# Changing a minibinder against an IrrE N-terminal-like domain

The target was an IrrE N-terminal-like domain-containing protein from Mycobacteriales.

Target sequence: MLLWESARQEADRLRSVLDPGSFGLDNLVKMANMLGARVWLQPLEPDVSGFVLKEKDTAPEVFINSLETPQRQRFTLAHEIGHLIERASIADDDDYSFIDYRKSDNYNLHEFYADEFAGALLMPADELLRIVNARGEYAAAEHFGVSVPAVRKRCDRLEKNPE

Starting binder: MSDSDDELFIKVLRIYARIIIRQFRATGQDPDPNIYIISPEMYEQALKELREYLEEDGDDLYKFF

Co-folded model of the target and the binder:
């Protein structure tokens, strides 16, 4: 299975397990808790969106920057959940930690998976494309509670890799 | 920030997390909330304890704070 297919499939599966409505921060926290993670909100430096600490034989700890907008906190937590799911699927990858910067110069396959997962979780493809085609990208961003760049990125990925 | 700087910062963050979790549990407040909110006061206390810990070990990592 291709990386983007795996990320989208997992996002769809997780969405079907919880409330099918819009994904507020509290629903995303429930998802993280189901994966065994604890979620912490605290002030962080402006260039840090969050970080994840996972040591062998301990629960993952997810820290989200409380000083960011609710929209940014939601996307960051969805992104971190994507990391948790991906890492859980990899054998012997149970001791990992990373920092999620607001802007990153290093983009790797883990970040690609997490971004694909977060986009798919927050912006289901059929609903997104209907709204974008009927009312445009700004309406879609408002509908899903995400930024316009996030809508554009999701649409670009759906165009490159149609479902 | 470089990948090696991130690795050092992550080591500091692991110590910080152990301190903040211990401090939170010591308060006796909601021991199992859906989400854990760290007050500015608790954050500052945790940073102070972390800084002391790193200085005691002779580790220059306290400079990240």
């Amino acid at each position: 299975m291709l990386l983007w297919e795996s990320a989208r499939q997992e996002a769809d599966r997780l969405r079907s397990v919880l409330d099918p409505g819009s994904f507020g921060l509290d629903n995303l926290v429930k998802m993280a808790n189901m994966l065994g993670a604890r979620v912490w909100l605290q002030p962080l430096e402006p260039d840090v969106s969050g970080f994840v600490l996972k040591e062998k034989d301990t629960a993952p700890e997810v820290f989200i920057n409380s000083l960011e907008t609710p929209q940014r906190q939601r996307f960051t937590l969805a992104h971190e959940i994507g990391h948790l799911i991906e890492r859980a699927s990899i054998a012997d990858d149970d001791d990992y930690s990373f920092i999620d910067y607001r802007k990153s110069d290093n983009y790797n396959l883990h970040e690609f998976y997490a971004d694909e997962f977060a986009g798919a979780l927050l912006m289901p493809a059929d609903e997104l494309l209907r709204i974008v085609n009927a009312r445009g990208e700004y309406a879609a961003a408002e509908h899903f509670g995400v930024s316009v760049p996030a809508v554009r990125k999701r649409c670009d990925r759906l165009e490159k890799n149609p479902e | 920030m470089s990948d090696s700087d991130d690795e050092l910062f992550i080591k500091v963050l692991r110590i910080y997390a152990r301190i903040i979790i211990r401090q939170f549990r010591a308060t006796g407040q909601d021991p199992d909330p859906n989400i854990y909110i760290i007050s500015p006061e608790m954050y500052e206390q945790a940073l102070k304890e972390l800084r002391e810990y790193l200085e005691e070990d002779g580790d220059d990592l306290y400079k990240f704070f």

Nothing was measured in the laboratory: every structure and outcome here was computed.

## Design 1: Ile10→Phe

Ile10, in the binder's first helix, had no reliable contacts because the starting design could not be docked with confidence. Against the target, the Phe10 form was predicted to perform better, and it was kept. The ring lay against target Leu53, Ser97, Phe98 and Ile99, probably anchoring the helix on this largely hydrophobic patch.

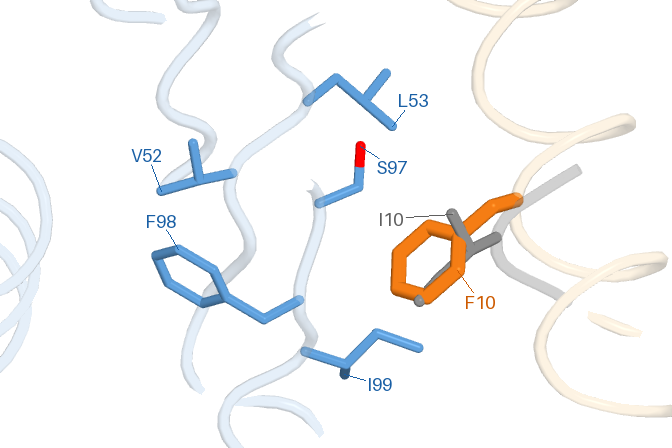
Ile10→Phe near target Leu53, Phe98 and Ile99, with the old side chain gray, the new one orange and target residues blue. Dashes in these pictures mark polar contacts in a single prediction; some don't hold up in repeat predictions, and the text doesn't count them.

## Design 2: Ile35→Leu

Binder Ile35, in a loop, rested on target Val29, Val39 and Leu41. The predicted result was much weaker binding, so the change was dropped. The model no longer placed the binder reliably, which left no contacts to explain the loss.

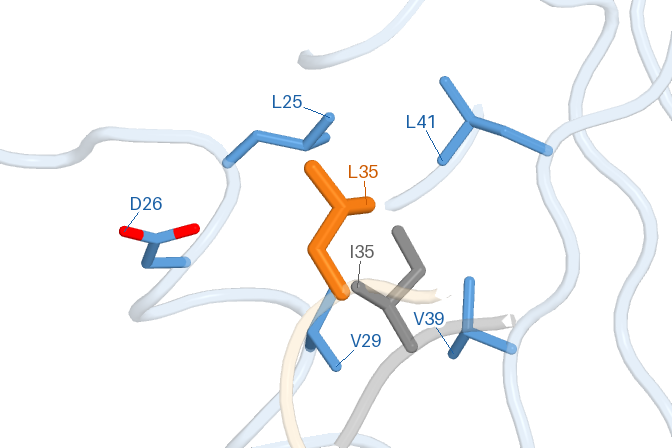
Ile35→Leu near target Val29, Val39 and Leu41.

## Design 3: Arg14→Lys and Pro31→Glu

Arg14, in the first helix, formed a salt bridge with target Glu55 and a hydrogen bond to Ser97. Loop residue Pro31 had no stable contact. With both changes, affinity was expected to rise, and both were carried forward. Lys14 lay against target Leu53 instead, while Glu31 stayed free. Binder Phe9 gained target Glu45, Val48 and Tyr101, so a resettled helix may have helped.

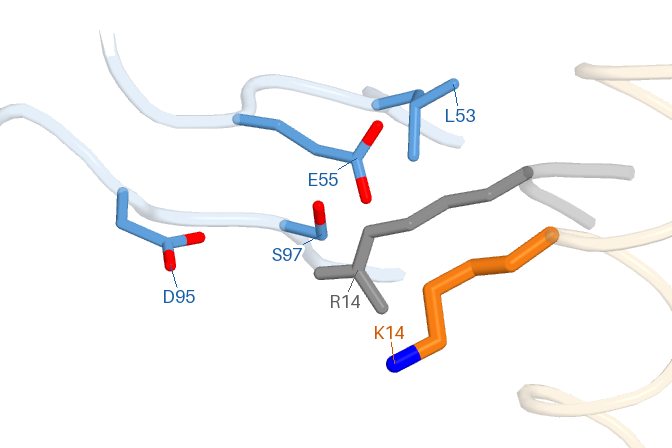
Arg14→Lys near target Leu53, Glu55 and Ser97.

## Design 4: Asp6→Tyr and Asn34→Lys

Asp6, early in the first helix, grazed target Tyr101, and loop residue Asn34 made a backbone hydrogen bond to target Asn33. The variant showed greatly reduced predicted binding and was discarded. Tyr6 still only brushed Tyr101, and Lys34 lacked the hydrogen bond. Binder Phe10 also left target Phe51. Either change could have been responsible.

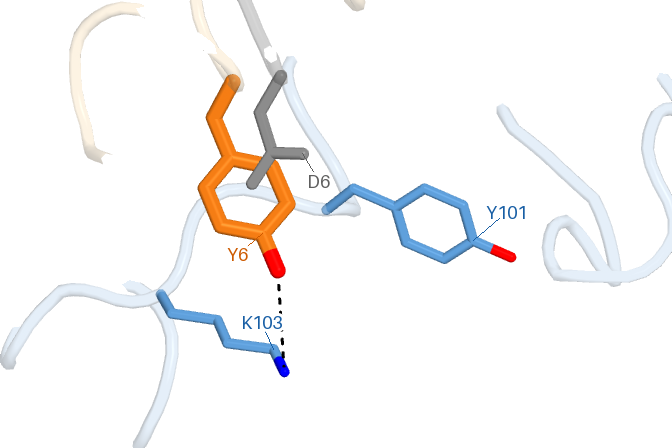
Asp6→Tyr near target Tyr101 and Lys103.

## Design 5: Phe10→Leu and Tyr43→His

Binder Phe10 touched target Phe51 and Ser97 through Ile99, while Tyr43, in the second helix, met target Gln42 and Pro43. Together the changes boosted predicted binding, making this the best design so far. Leu10 held Ser97 through Ile99, His43 held Pro43, and binder Asp6 gained a hydrogen bond to target Tyr101. Position 10 apparently needed no ring, although neither change could be credited alone.

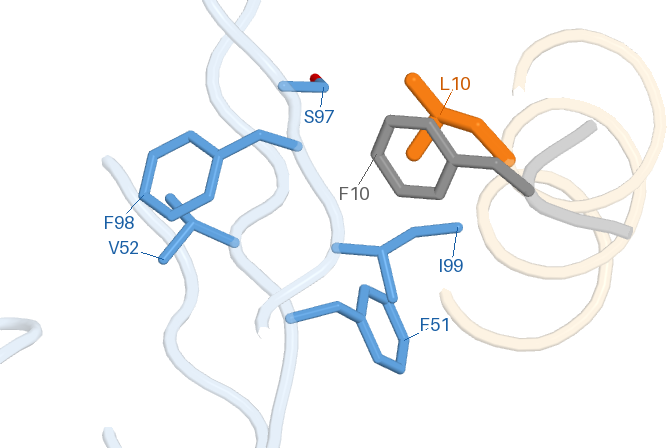
Phe10→Leu near target Phe51, Phe98 and Ile99.

## Design 6: Arg25→Tyr and Asn34→Gln

Arg25, late in the first helix, sat near the like charge of target Arg38. Binder Asn34 skimmed target Val29, Lys30 and Asn33. This form was predicted to perform on a par with the best design so far and was not adopted. Tyr25 hydrogen-bonded to Arg38, and Gln34 to the backbone of target Asp26, but these plausible bonds brought no net gain.

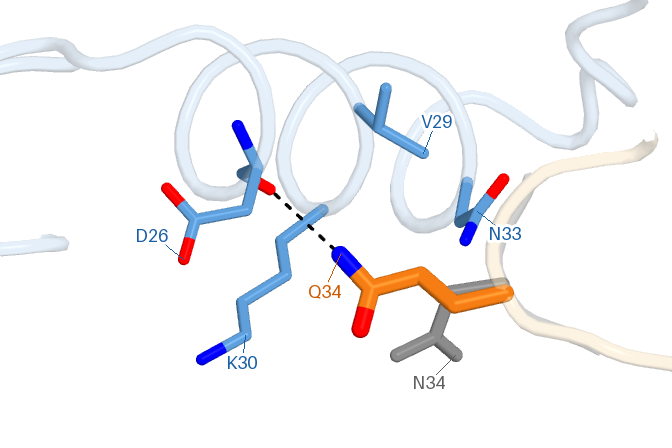
Asn34→Gln near target Asp26, Val29, Lys30 and Asn33.

## Design 7: Phe9→Leu and Arg18→Glu

In the first helix, Phe9 covered target Val48, Ile99 and Tyr101, and Arg18 formed a salt bridge with target Glu55. Computed binding was worse, and the pair was dropped. Leu9 traded Val48 for Phe51, and Glu18 had no lasting contact. Putting an acid near Glu55 may have hurt, even though binder Lys14 took over the bridge.

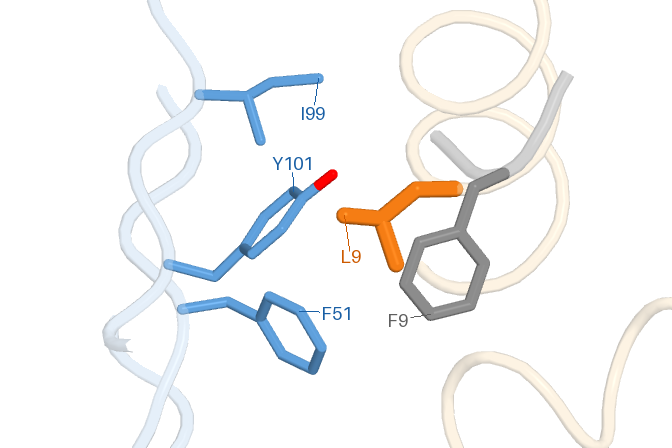
Phe9→Leu near target Phe51, Ile99 and Tyr101, with the old binder overlaid on the new pose.

## Design 8: Leu13→Ala and Phe24→Ile

Along the same helix, Leu13 contacted target Phe51 and Ile99, and Phe24 leaned on target Trp40. With these changes, affinity was expected to fall, so neither was kept. Ala13 touched Phe51 and Leu53 but not Ile99, while Ile24 retained Trp40. The smaller side chains probably buried less hydrophobic surface.

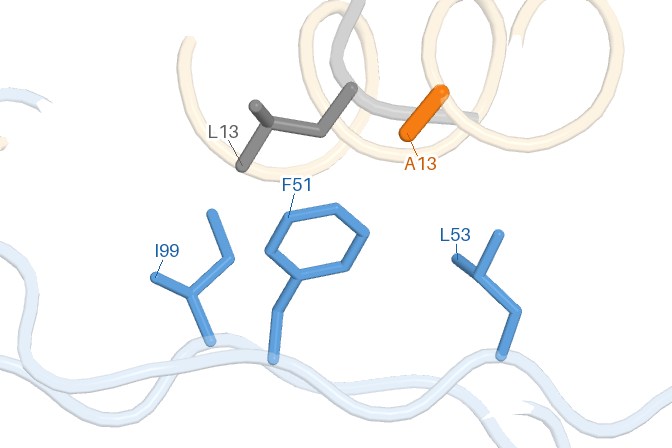
Leu13→Ala near target Phe51, Leu53 and Ile99.

## Design 9: Ile21→Val and Ile38→Leu

Ile21, in the first helix, touched target Trp40 and Glu61. Ile38, in the binder's strand, touched target Trp40 and Gln42 and paired with the backbone of Leu41. The variant showed reduced modelled binding and was set aside. Val21 reached only Trp40, and Leu38 merely grazed Gln42. Leucine favors strands less than isoleucine does, which may have contributed to the lost pairing.

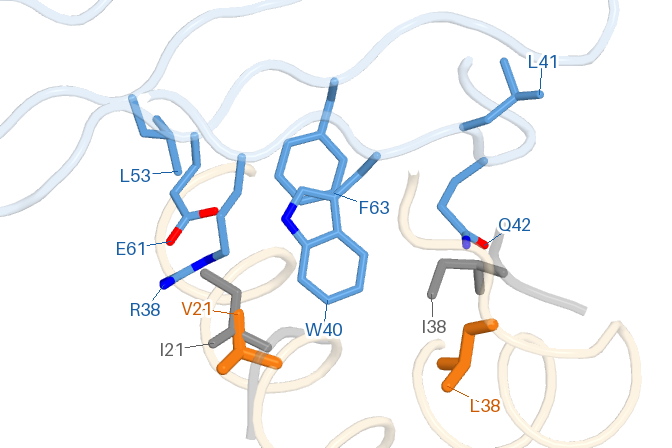
Ile21→Val and Ile38→Leu near target Trp40, Leu41, Gln42 and Glu61.

## Design 10: Phe24→Tyr and Ile35→Leu

Binder Phe24 lay on target Trp40, and Ile35 on target Val29, Val39 and Leu41. The pair strengthened predicted binding and became the best design so far. Both new residues kept those partners, while binder Ile21 regained target Phe63 and binder Asn34 its backbone bond to target Asn33. Leu35 had fared very badly in Design 2, so its effect seemed to depend on the surrounding sequence. Tyr24 was never tested alone.

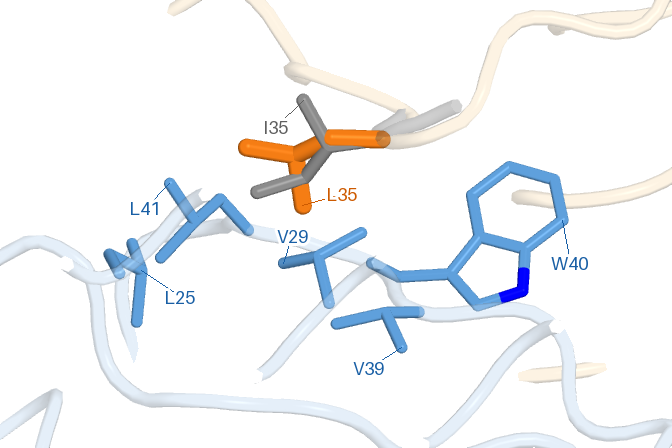
Ile35→Leu near target Val29, Val39 and Leu41.

## Design 11: Ile21→Leu

Binder Ile21 now spanned target Trp40, Glu61 and Phe63. The leucine form was predicted to perform far worse, so isoleucine stayed. Leu21 retained only Trp40, and binder Ala17, Tyr24 and Tyr36 each lost a contact. The two side chains are isomers, which suggested that this site selected for shape as well as size.

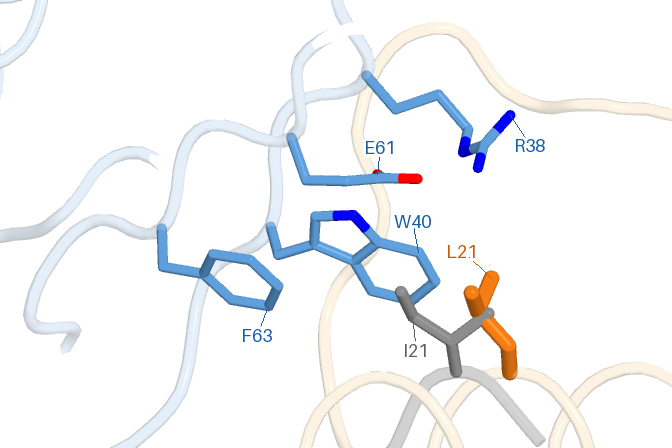
Ile21→Leu near target Trp40, Glu61 and Phe63.

## Design 12: Lys14→His

Binder Lys14 rested against target Leu53. The change was predicted to weaken binding, and lysine was retained. His14 still touched Leu53, but binder Ala17 lost target Phe51 and binder Ile21 lost target Phe63. A rigid, mostly uncharged ring may have seated the helix less well near acidic Glu55.

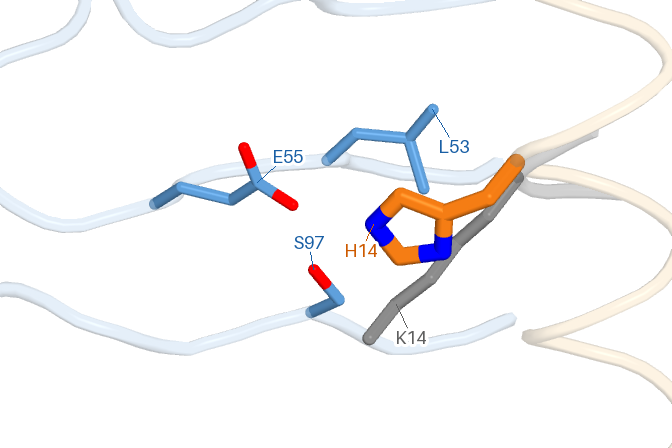
Lys14→His near target Leu53, Glu55 and Ser97.

## Design 13: Asp6→Lys and Phe64→Lys

Binder Asp6 hydrogen-bonded to target Tyr101, while Phe64, in the binder's tail, had no consistent partner. Affinity was expected to hold about steady, and the changes were not taken up. Lys6 formed a salt bridge with target Asp105, perhaps replacing one polar contact with another of similar worth. Lys64 remained unengaged.

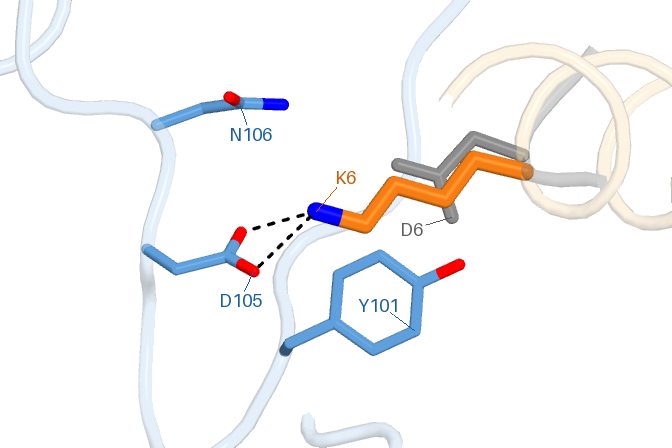
Asp6→Lys near target Tyr101, Asp105 and Asn106.

## Design 14: Phe9→Leu and Tyr36→Asp

Binder Phe9 touched target Val48, Ile99 and Tyr101. Tyr36, in the strand, lay across target Arg38, Val39 and Trp40, with backbone bonds to Val39 and Leu41. The variant showed sharply reduced predicted binding and was rejected. Leu9 again lost Val48. Asp36 kept the backbone bonds and formed a salt bridge with Arg38, which apparently could not make up for removing both rings.

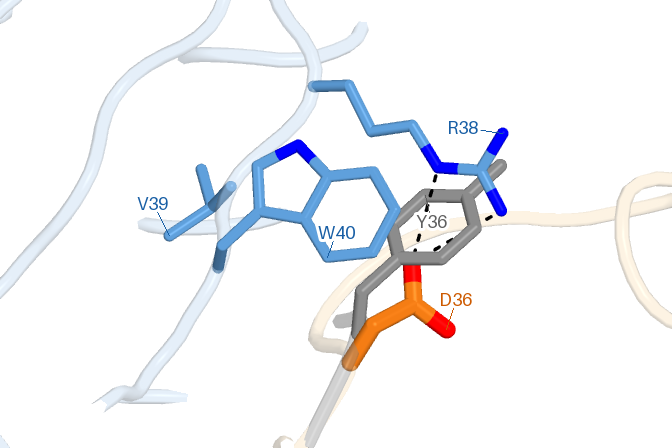
Tyr36→Asp near target Arg38, Val39 and Trp40.

## Design 15: Lys14→Tyr and Ile21→Val

Binder Lys14 met target Leu53, and Ile21 met target Trp40, Glu61 and Phe63. These changes cut predicted binding greatly and were dropped. Tyr14 added a hydrogen bond to target Glu55, but Val21 reached only Trp40. Both the ring and the shortened side chain echoed earlier losses, so either might have been at fault.

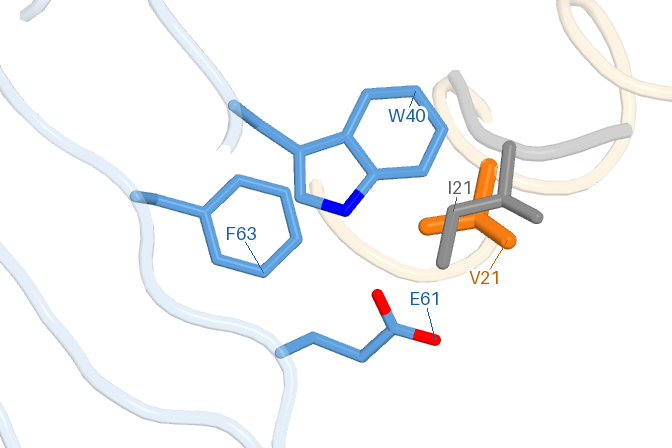
Ile21→Val near target Trp40, Glu61 and Phe63.

## Design 16: Leu13→Tyr and Tyr24→Ala

Binder Leu13 sat on target Phe51 and Ile99, and Tyr24 on target Trp40. This form was predicted to perform worse than the best design so far and was not kept. Tyr13 additionally reached target Val48, but binder Phe9 lost Val48 and Ile99, suggesting crowding. Ala24 still touched Trp40, presumably over less surface.

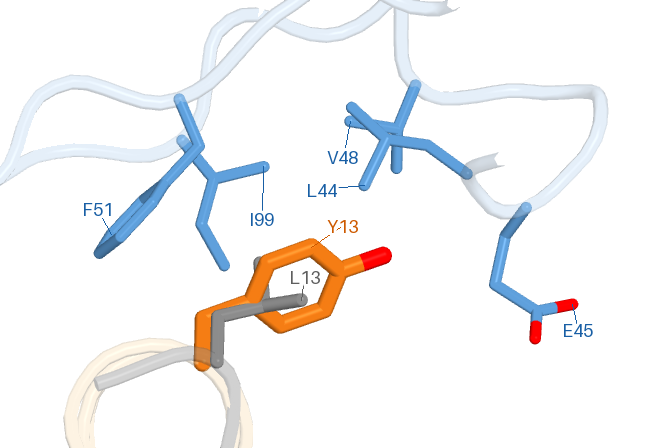
Leu13→Tyr near target Val48, Phe51 and Ile99.

## What the target wants from a binder

Design 10 was the best overall, with a confidently modelled interface and far better predicted binding than the start. It carried Ile10→Leu, Arg14→Lys, Phe24→Tyr, Pro31→Glu, Ile35→Leu and Tyr43→His.

Final binder: MSDSDDELFLKVLKIYARIIIRQYRATGQDEDPNLYIISPEMHEQALKELREYLEEDGDDLYKFF

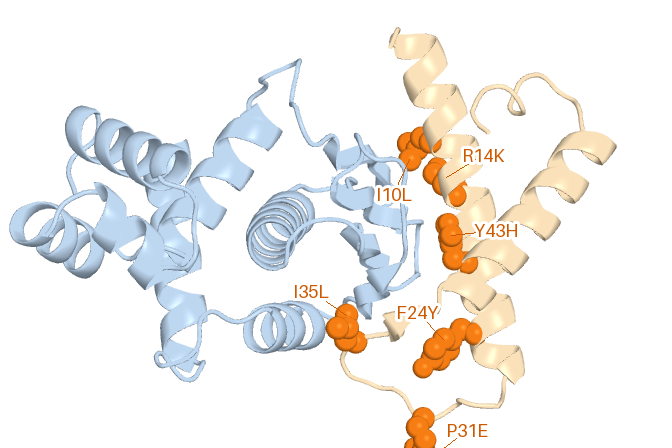
The final complex, with the target pale blue, the binder pale orange and side chains that differ from the start as orange spheres.

The predictions favored a hydrophobic face on the binder's first helix. Phe9, Leu10, Leu13 and Ala17 covered the target's surface around Val48, Phe51, Phe98 and Ile99. Ile21, the clearest single preference, fitted among target Trp40, Glu61 and Phe63, with aromatic binder residue 24 also on Trp40. Alongside, they favored flexible, positive Lys14 and Arg18 near target Leu53 and Glu55. Position 6 accepted either charge.

They also favored a binder strand paired with the backbone of target Val39 and Leu41, carrying aromatic Tyr36 and β-branched Ile38. Just before it, hydrophobic residue 35 lay on target Val29, Val39 and Leu41, with leucine's suitability depending on context.

The predictions argued against leucine at 21 and histidine at 14. Less certainly, because the changes came in pairs, they disfavored shrinking residues 9, 21 or 24, resizing Leu13, or placing acids at 18 or 36. A new hydrogen bond or salt bridge did not in itself signal a better design.